User: The target is a CHY-type domain-containing protein from Lactobacillales.

Target sequence: MQEAREIRGLDLDREGRCRHYHLPVDVLALYCATCQAYYACYQCHAALADHDFTLIQKDQKGALLCGVCRTSFDQETYRALGHCPRCQAAFNPACQRHAGLYFASEKEKNHNGGVRFNER

Starting antibody Fv, numbered sequentially along each chain (H: heavy, L: light, target residues unprefixed): VH: QVQLQQSGPRLVRPSQTLSLTCAISGDSIKSRLTFWSWIRQSPSRGLEWLGRTNYDDKWYNDYAVSVKSRITVNPDTSRNQFTLQLNSVTPEDTALYYCARIRLIRQGGPTEYFDYWGQGTLVTVSS VL: QSALTQPASVSGSPGQSITISCTGTSSDVARMNSFNWYQQHPDKAPKVLLYEVSKRASGVSSRFSGSKSGNTASLTISGLQAEDQADYHCSSYFPDEPIVFGGGTKLTVL

Structure prediction before any mutation:
Amino acid sequence: MQEAREIRGLDLDREGRCRHYHLPVDVLALYCATCQAYYACYQCHAALADHDFTLIQKDQKGALLCGVCRTSFDQETYRALGHCPRCQAAFNPACQRHAGLYFASEKEKNHNGGVRFNER
Amino acid sequence: QVQLQQSGPRLVRPSQTLSLTCAISGDSIKSRLTFWSWIRQSPSRGLEWLGRTNYDDKWYNDYAVSVKSRITVNPDTSRNQFTLQLNSVTPEDTALYYCARIRLIRQGGPTEYFDYWGQGTLVTVSS
Amino acid sequence: QSALTQPASVSGSPGQSITISCTGTSSDVARMNSFNWYQQHPDKAPKVLLYEVSKRASGVSSRFSGSKSGNTASLTISGLQAEDQADYHCSSYFPDEPIVFGGGTKLTVL
Repeated sequence: MQEAREIRGLDLDREGRCRHYHLPVDVLALYCATCQAYYACYQCHAALADHDFTLIQKDQKGALLCGVCRTSFDQETYRALGHCPRCQAAFNPACQRHAGLYFASEKEKNHNGGVRFNER
Repeated sequence: QVQLQQSGPRLVRPSQTLSLTCAISGDSIKSRLTFWSWIRQSPSRGLEWLGRTNYDDKWYNDYAVSVKSRITVNPDTSRNQFTLQLNSVTPEDTALYYCARIRLIRQGGPTEYFDYWGQGTLVTVSS
Repeated sequence: QSALTQPASVSGSPGQSITISCTGTSSDVARMNSFNWYQQHPDKAPKVLLYEVSKRASGVSSRFSGSKSGNTASLTISGLQAEDQADYHCSSYFPDEPIVFGGGTKLTVL
């Protein structure tokens, strides 16, 4: 159930604001596929996980979570709106400026640092 | 080694368009996690960020609220450079103009600081 | 009027420690950790010293340190040297404005 989705982070409030980002608009959480969990921010993941944040692929579903209403959505919706598609909660515009920390580019798609032949 | 080389006119008449170019060597304007900015400096206002362009599967622009109606920052991939156009200038636009780069780093958290700067171009707006 | 306020000038003698403040006018500043410091010598472009409040950029001496308390970020220069005479700029980013600079501080080494 979407309402049961949990956010990981340090010093979290009910809406997913953390120790690092605690403005009213800091209510967007990001999914790390390796952890299989949502994190309040990149720094929360760095503090709690033992690996680098696993980049969100362009076609990955539900990788963004609104901390206000706990609705998940895709990066295409996030980039188009800048707010929650369900409850209209505004997200910090700075998160879009940091998109490269979380989202894979087309060049990074299917890239694993080694040789990849004809994989799709 | 990354280098940013600026060019453009140093004297502009009021109401005209200020145009400056920043040529990039040692890096690509399409580099991931990279923002290409224009910043100006005057005695009365200090350093003032004006706008930027970046490539992330398509081109994005961000502009400072104070100049948003008059500014355009354009990438030119064929020449590996980007330009500033500031329309309808007044003497208040007299300043030392810089181009500068931000490179985001995935390890150690986000780093949003200007690591490479152009040499600066003093632009005077007067009759 | 910048959203970040710095003293116009500070001075110190060689070997002393000095601190330059950067104070935000918005209550949001206390919740932010994205403060940078730049050094600018005459006729040169700024050069980053510190980022994320206290992290030193590559090649920056350990004499430069940073901290933040409430709405105020601080740059401390210990063991002051003549070459430290320069302008110092703080910066941060905000929800509505991606990059904001303080007004700058002129450091004079006496």

All structures and binding changes here come from computational predictions, not measurements.

The first mutant has H:R106->Y and H:Q107->S. H:R106 touches L55 and L101, hydrogen-bonds with Y42 and G100, and pairs with E108, while H:Q107 grazes Y42 and D52. Is this mutant going to bind worse than the start?

Reply: No, it is predicted to bind far better and becomes the current lead. H:Y106 rests against Y42, L101 and F117 and hydrogen-bonds to the Q43 backbone, while H:S107 makes no lasting contact. Elsewhere, H:D57 gains a salt bridge to K58. The ring may suit this aromatic patch, but either mutation could be responsible.

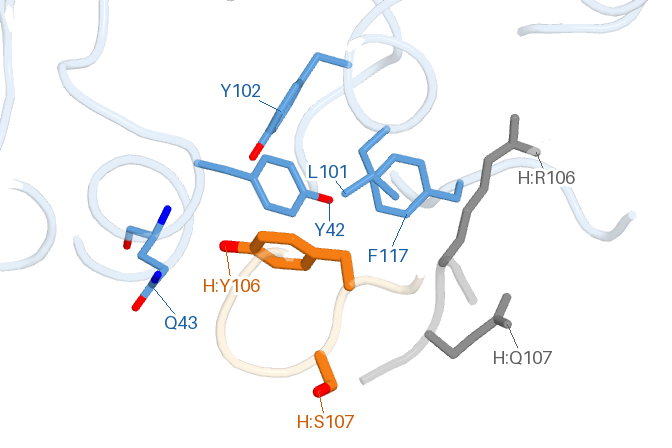
H:R106->Y and H:Q107->S near Y42, L101 and F117, with old side chains (gray) overlaid on the new pose, new ones orange and target residues blue. Here and below, any dashes link polar atoms that lie close in one sampled model; only those that persist from model to model count as bonds in the text.

User: Next come H:Y106->L, H:G108->Y and L:F94->T. H:Y106 occupies that patch, and the backbones of H:G108 and L:F94 bond to Q43 and R97, respectively. Is binding better or worse than the current lead's?

Reply: Neither; predicted binding is about equal, so the lead stays. Leucine still meets Y42 and L101, and both backbone bonds survive, probably because they depend little on the side chain.

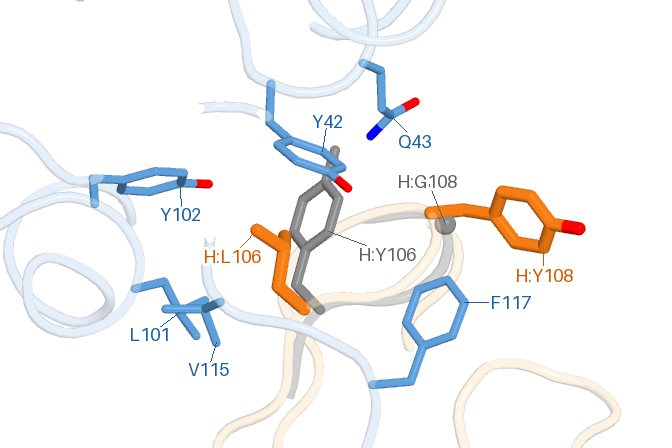
H:Y106->L and H:G108->Y beside Y42, Q43 and L101.

User: Where does a mutant with H:Y106->R, H:G108->E and L:Y93->E land? The heavy residues have the contacts just described, and L:Y93, in CDR-L3, lies against A94 and H98.

Reply: Above the current lead in predicted binding, and it takes over. L:E93 forms a salt bridge with R97 and a hydrogen bond with H98, although H:E112 loses its own bond to H98. H:R106 contacts Y42 and L101, and H:E108 only skims the target. The new charge pair is a plausible cause, though it is not tested alone.

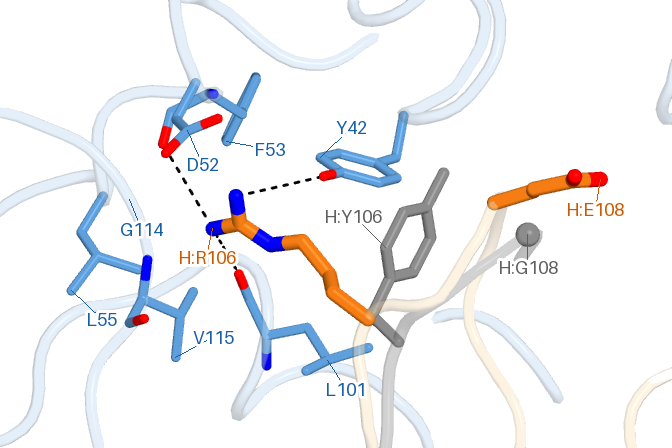
H:Y106->R and H:G108->E with Y42, D52, L55 and L101.

User: H:R106->H and L:E93->T replace that arginine beside Y42 and L101 and that glutamate holding R97 and H98. Is this a poorer binder?

Reply: Yes, far poorer by prediction. Histidine keeps both neighbors, but threonine hardly reaches R97, and the return of H:E112's bond to H98 does not compensate. This suggests that the glutamate matters.

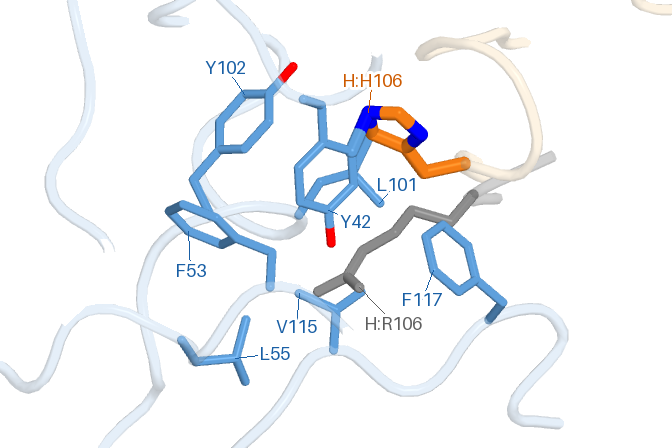
H:R106->H among Y42, L101 and F117.

User: In CDR-H2, H:D56 pairs with R79, whereas H:R103 in CDR-H3 has no stable target partner. Will H:D56->T with H:R103->Y bind worse?

Reply: Yes, it is expected to bind far worse. No reliable pose emerges, so the new contacts are unknown. Losing the charge opposite R79 could hurt, as could reshaping CDR-H3.

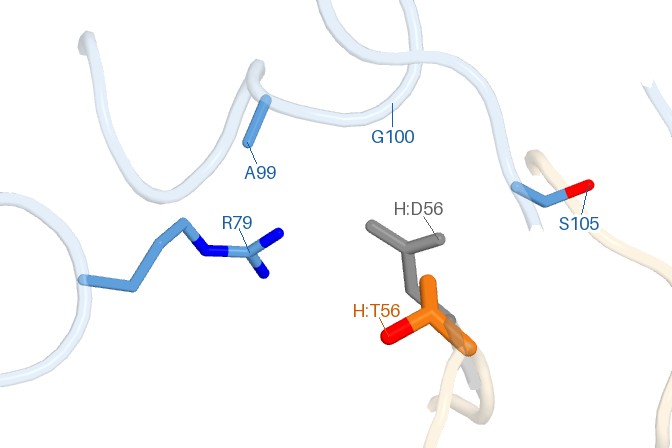
H:D56->T overlaid on the lead's pose, near R79 and S105.

User: H:S107 brushes Y42, and L:P95 touches L23 while its backbone bonds to R97. Do H:S107->W and L:P95->Y leave binding better or worse?

Reply: Neither; modelled binding is about the same, and the lead is unchanged. Tryptophan reaches D52, and tyrosine meets V25 and P93. As the pose shifts, H:R106 gains a salt bridge to E108 but H:Y60 loses its bond to R79, so gains and losses may cancel.

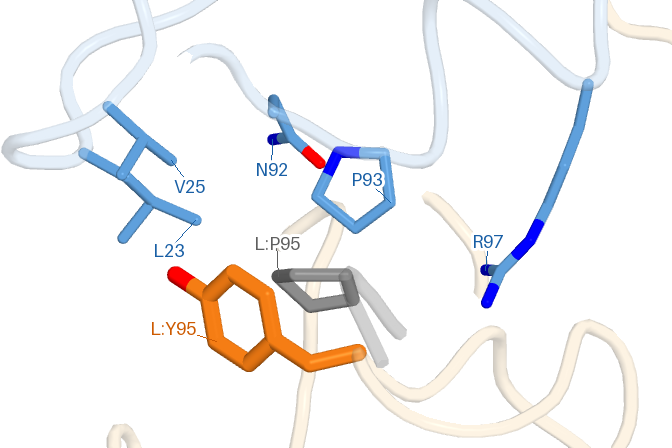
L:P95->Y alongside L23, V25, P93 and R97.

User: L:R31, in CDR-L1, has no persistent contact, and L:P95 sits against L23. Where does L:R31->Y plus L:P95->L land?

Reply: Above the current lead in the predictions, so both mutations carry forward. L:Y31 nestles against Y21, A94 and H98, while L:L95 touches L23 and P93 and keeps the backbone bond to R97. The L:A30 backbone also bonds to N92. Fuller coverage of this largely nonpolar surface probably helps, though the two contributions cannot be separated.

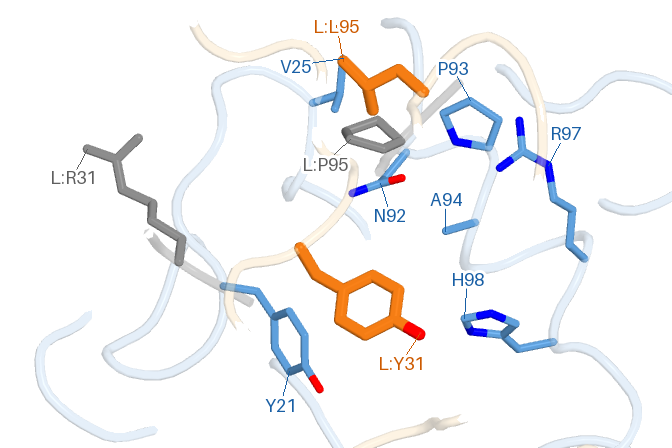
L:R31->Y and L:P95->L near Y21, P93, A94 and H98.

User: H:T34 makes no regular contact, and L:A30 has that bond to N92. Do H:T34->I and L:A30->V make a poorer binder?

Reply: No, a roughly equivalent one as computed, and neither is kept. Isoleucine finds no partner, and valine trades the bond for glancing contacts, so the added bulk seems to offer little.

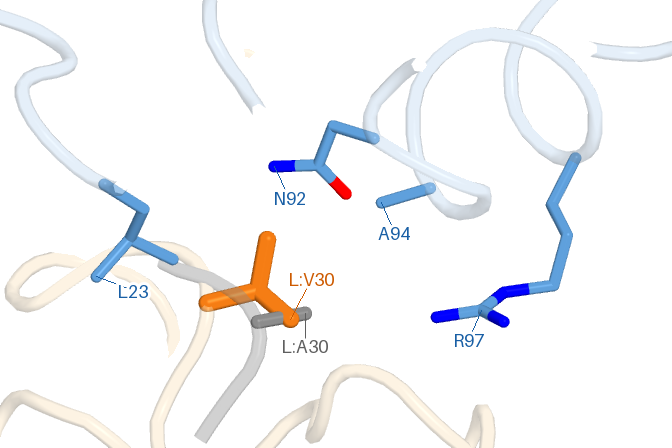
L:A30->V with L23, N92, A94 and R97.

User: Now take H:F35->W, H:P110->L and L:S27->G. H:P110 rests on Y42 and H98, H:F35 grazes R97, and L:S27 grazes L23. Is this going to bind worse?

Reply: Yes, far worse in the model. Leucine only brushes H98 and L101, the pose moves, and H:R32 and H:L33 lose contacts. Proline's rigidity may support CDR-H3, although the other mutations could also disturb the fit.

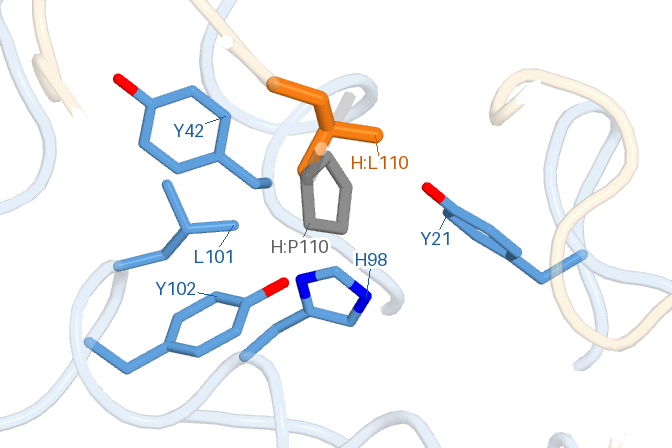
H:P110->L beside Y42, H98 and L101.

User: L:Y31 lies on Y21, A94 and H98, and L:E93 holds R97 and H98. Tell me whether L:Y31->H with L:E93->M binds better or worse.

Reply: Worse, the prediction says. Histidine scarcely reaches H20, methionine has no settled contact, and the binder shifts. Losing the tyrosine's packing, the salt bridge or both is the likely cost.

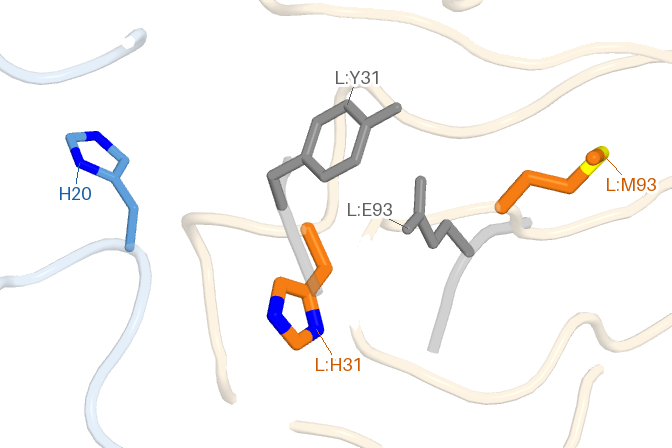
L:Y31->H and L:E93->M with target H20, the old binder overlaid on the new pose.

User: H:R32, in CDR-H1, bonds to the G100 backbone, touches S105 and pairs with E108. H:R106 lies along Y42, L101 and F117. Where does H:R32->K with H:R106->Y land?

Reply: Far below the current lead in predicted binding, with no dependable pose. Tyrosine at H:106 appears in an earlier lead, so suspicion falls on lysine, which lacks arginine's broad hydrogen-bonding group. The surrounding sequence differs now, however, so this remains an inference.

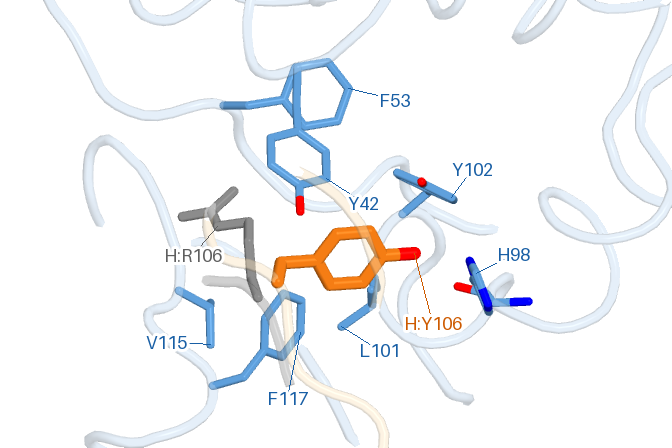
H:R106->Y overlaid on the lead's pose, near Y42, L101 and F117.

User: H:L33 touches G100 and L101, H:D57 pairs with K58 and contacts S105 and E106, and H:I105 skims L101. Is a mutant with H:L33->I, H:D57->R and H:I105->H a poorer binder?

Reply: Yes, it is predicted to be far poorer, and its pose is too uncertain to interpret. Arginine facing K58 could turn attraction into repulsion, but any of the mutations may contribute.

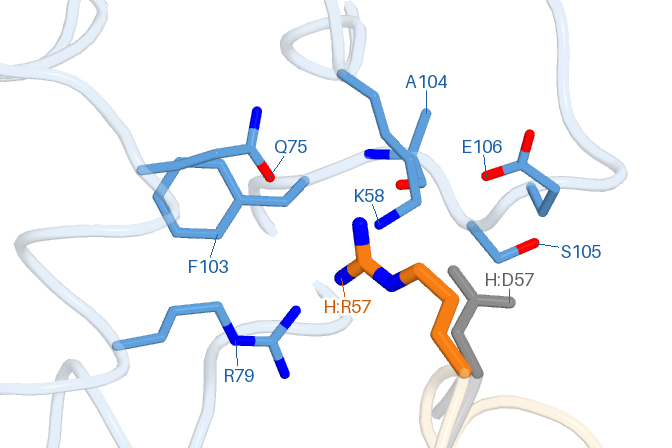
H:D57->R overlaid on the lead's pose, near K58, S105 and E106.

User: L:A30 bonds to N92 through its backbone, and L:E97 lightly touches R97. Will L:A30->V with L:E97->D bind worse?

Reply: No, about equally by prediction, so the lead stands. Valine meets A94 while L:Y31 loses contact with H98, possibly an even trade. Aspartate remains at the fringe of R97.

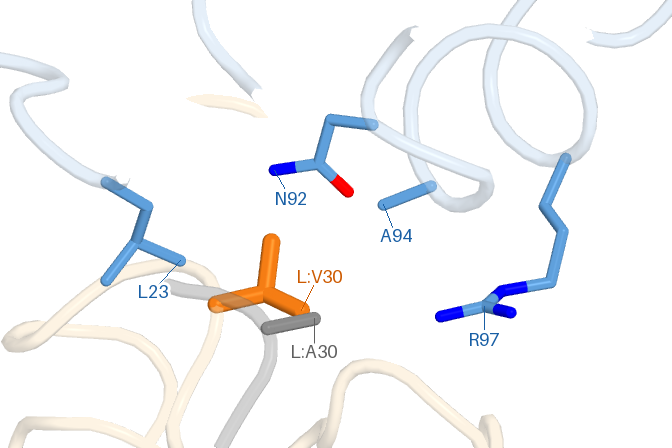
L:A30->V near N92 and A94.

User: The L:F94 backbone bonds to R97, and L:P98 leans on the same residue. Do L:F94->W and L:P98->K leave binding better or worse?

Reply: Far worse, as modelled. Neither new residue holds a contact. Lysine's charge may be unwelcome near R97, or either mutation may distort CDR-L3.

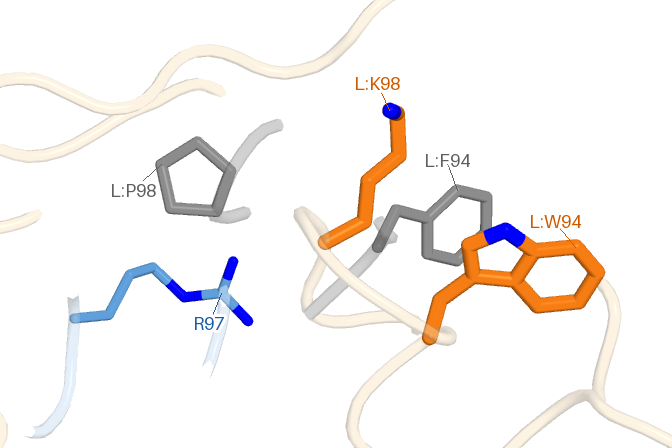
L:F94->W and L:P98->K with R97.

User: H:L33 covers G100 and L101, and H:D57 engages K58, S105 and E106. Where does H:L33->S with H:D57->S land?

Reply: Far below the current lead in computed binding. H:S33 touches F117 instead, and H:S57 only grazes E106. Small, neutral serines probably cannot replace the nonpolar packing and the salt bridge, though which loss matters more is unclear.

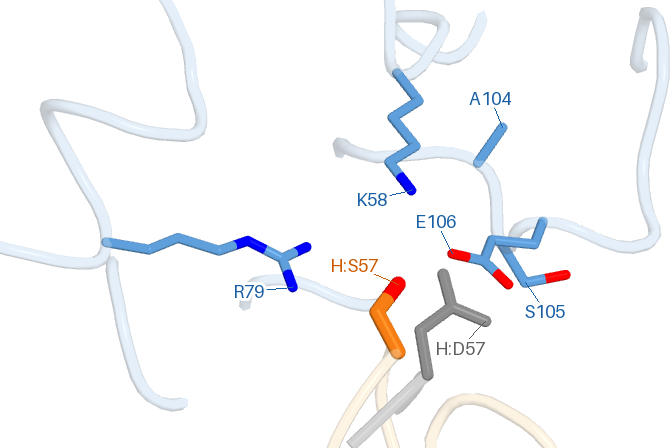
H:D57->S beside K58, S105 and E106.

User: Which design is best overall, and what does this target want?

Reply: The current lead ranks highest, with predicted binding far better than the start's. It carries H:Q107->S, H:G108->E, L:R31->Y, L:Y93->E and L:P95->L.

Its sequence: VH: QVQLQQSGPRLVRPSQTLSLTCAISGDSIKSRLTFWSWIRQSPSRGLEWLGRTNYDDKWYNDYAVSVKSRITVNPDTSRNQFTLQLNSVTPEDTALYYCARIRLIRSEGPTEYFDYWGQGTLVTVSS VL: QSALTQPASVSGSPGQSITISCTGTSSDVAYMNSFNWYQQHPDKAPKVLLYEVSKRASGVSSRFSGSKSGNTASLTISGLQAEDQADYHCSSEFLDEPIVFGGGTKLTVL

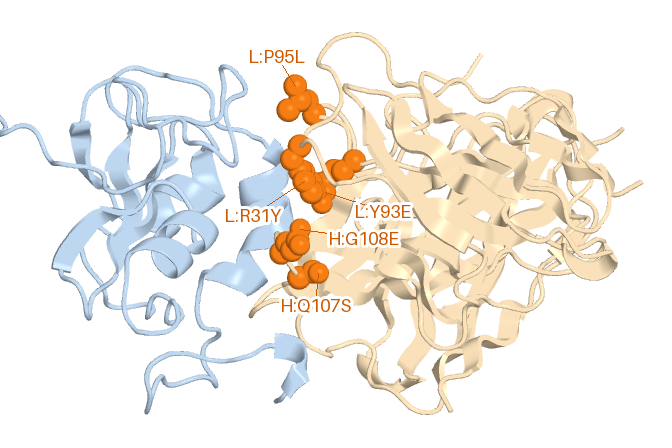
The final complex, with the target pale blue, the binder pale orange and side chains that differ from the start as orange spheres.

The predictions favor acidic side chains opposite the target's basic ones: L:E93 at R97, H:D56 at R79 and H:D57 at K58. They also favor arginine at H:32 near G100 and E108, tyrosine at L:31 against Y21, A94 and H98, and leucines at H:33 and L:95 against L101 and L23, respectively. H:106 appears more permissive, with arginine, tyrosine and leucine each covering Y42 and L101 in designs that lead or match the lead.

Because the mutations come in groups, these preferences are inferred. The predictions argue against neutralizing those acids, placing positive charge beside K58 or R97, shrinking H:L33, or replacing H:P110 and L:P98, the prolines that rest against the target's helices.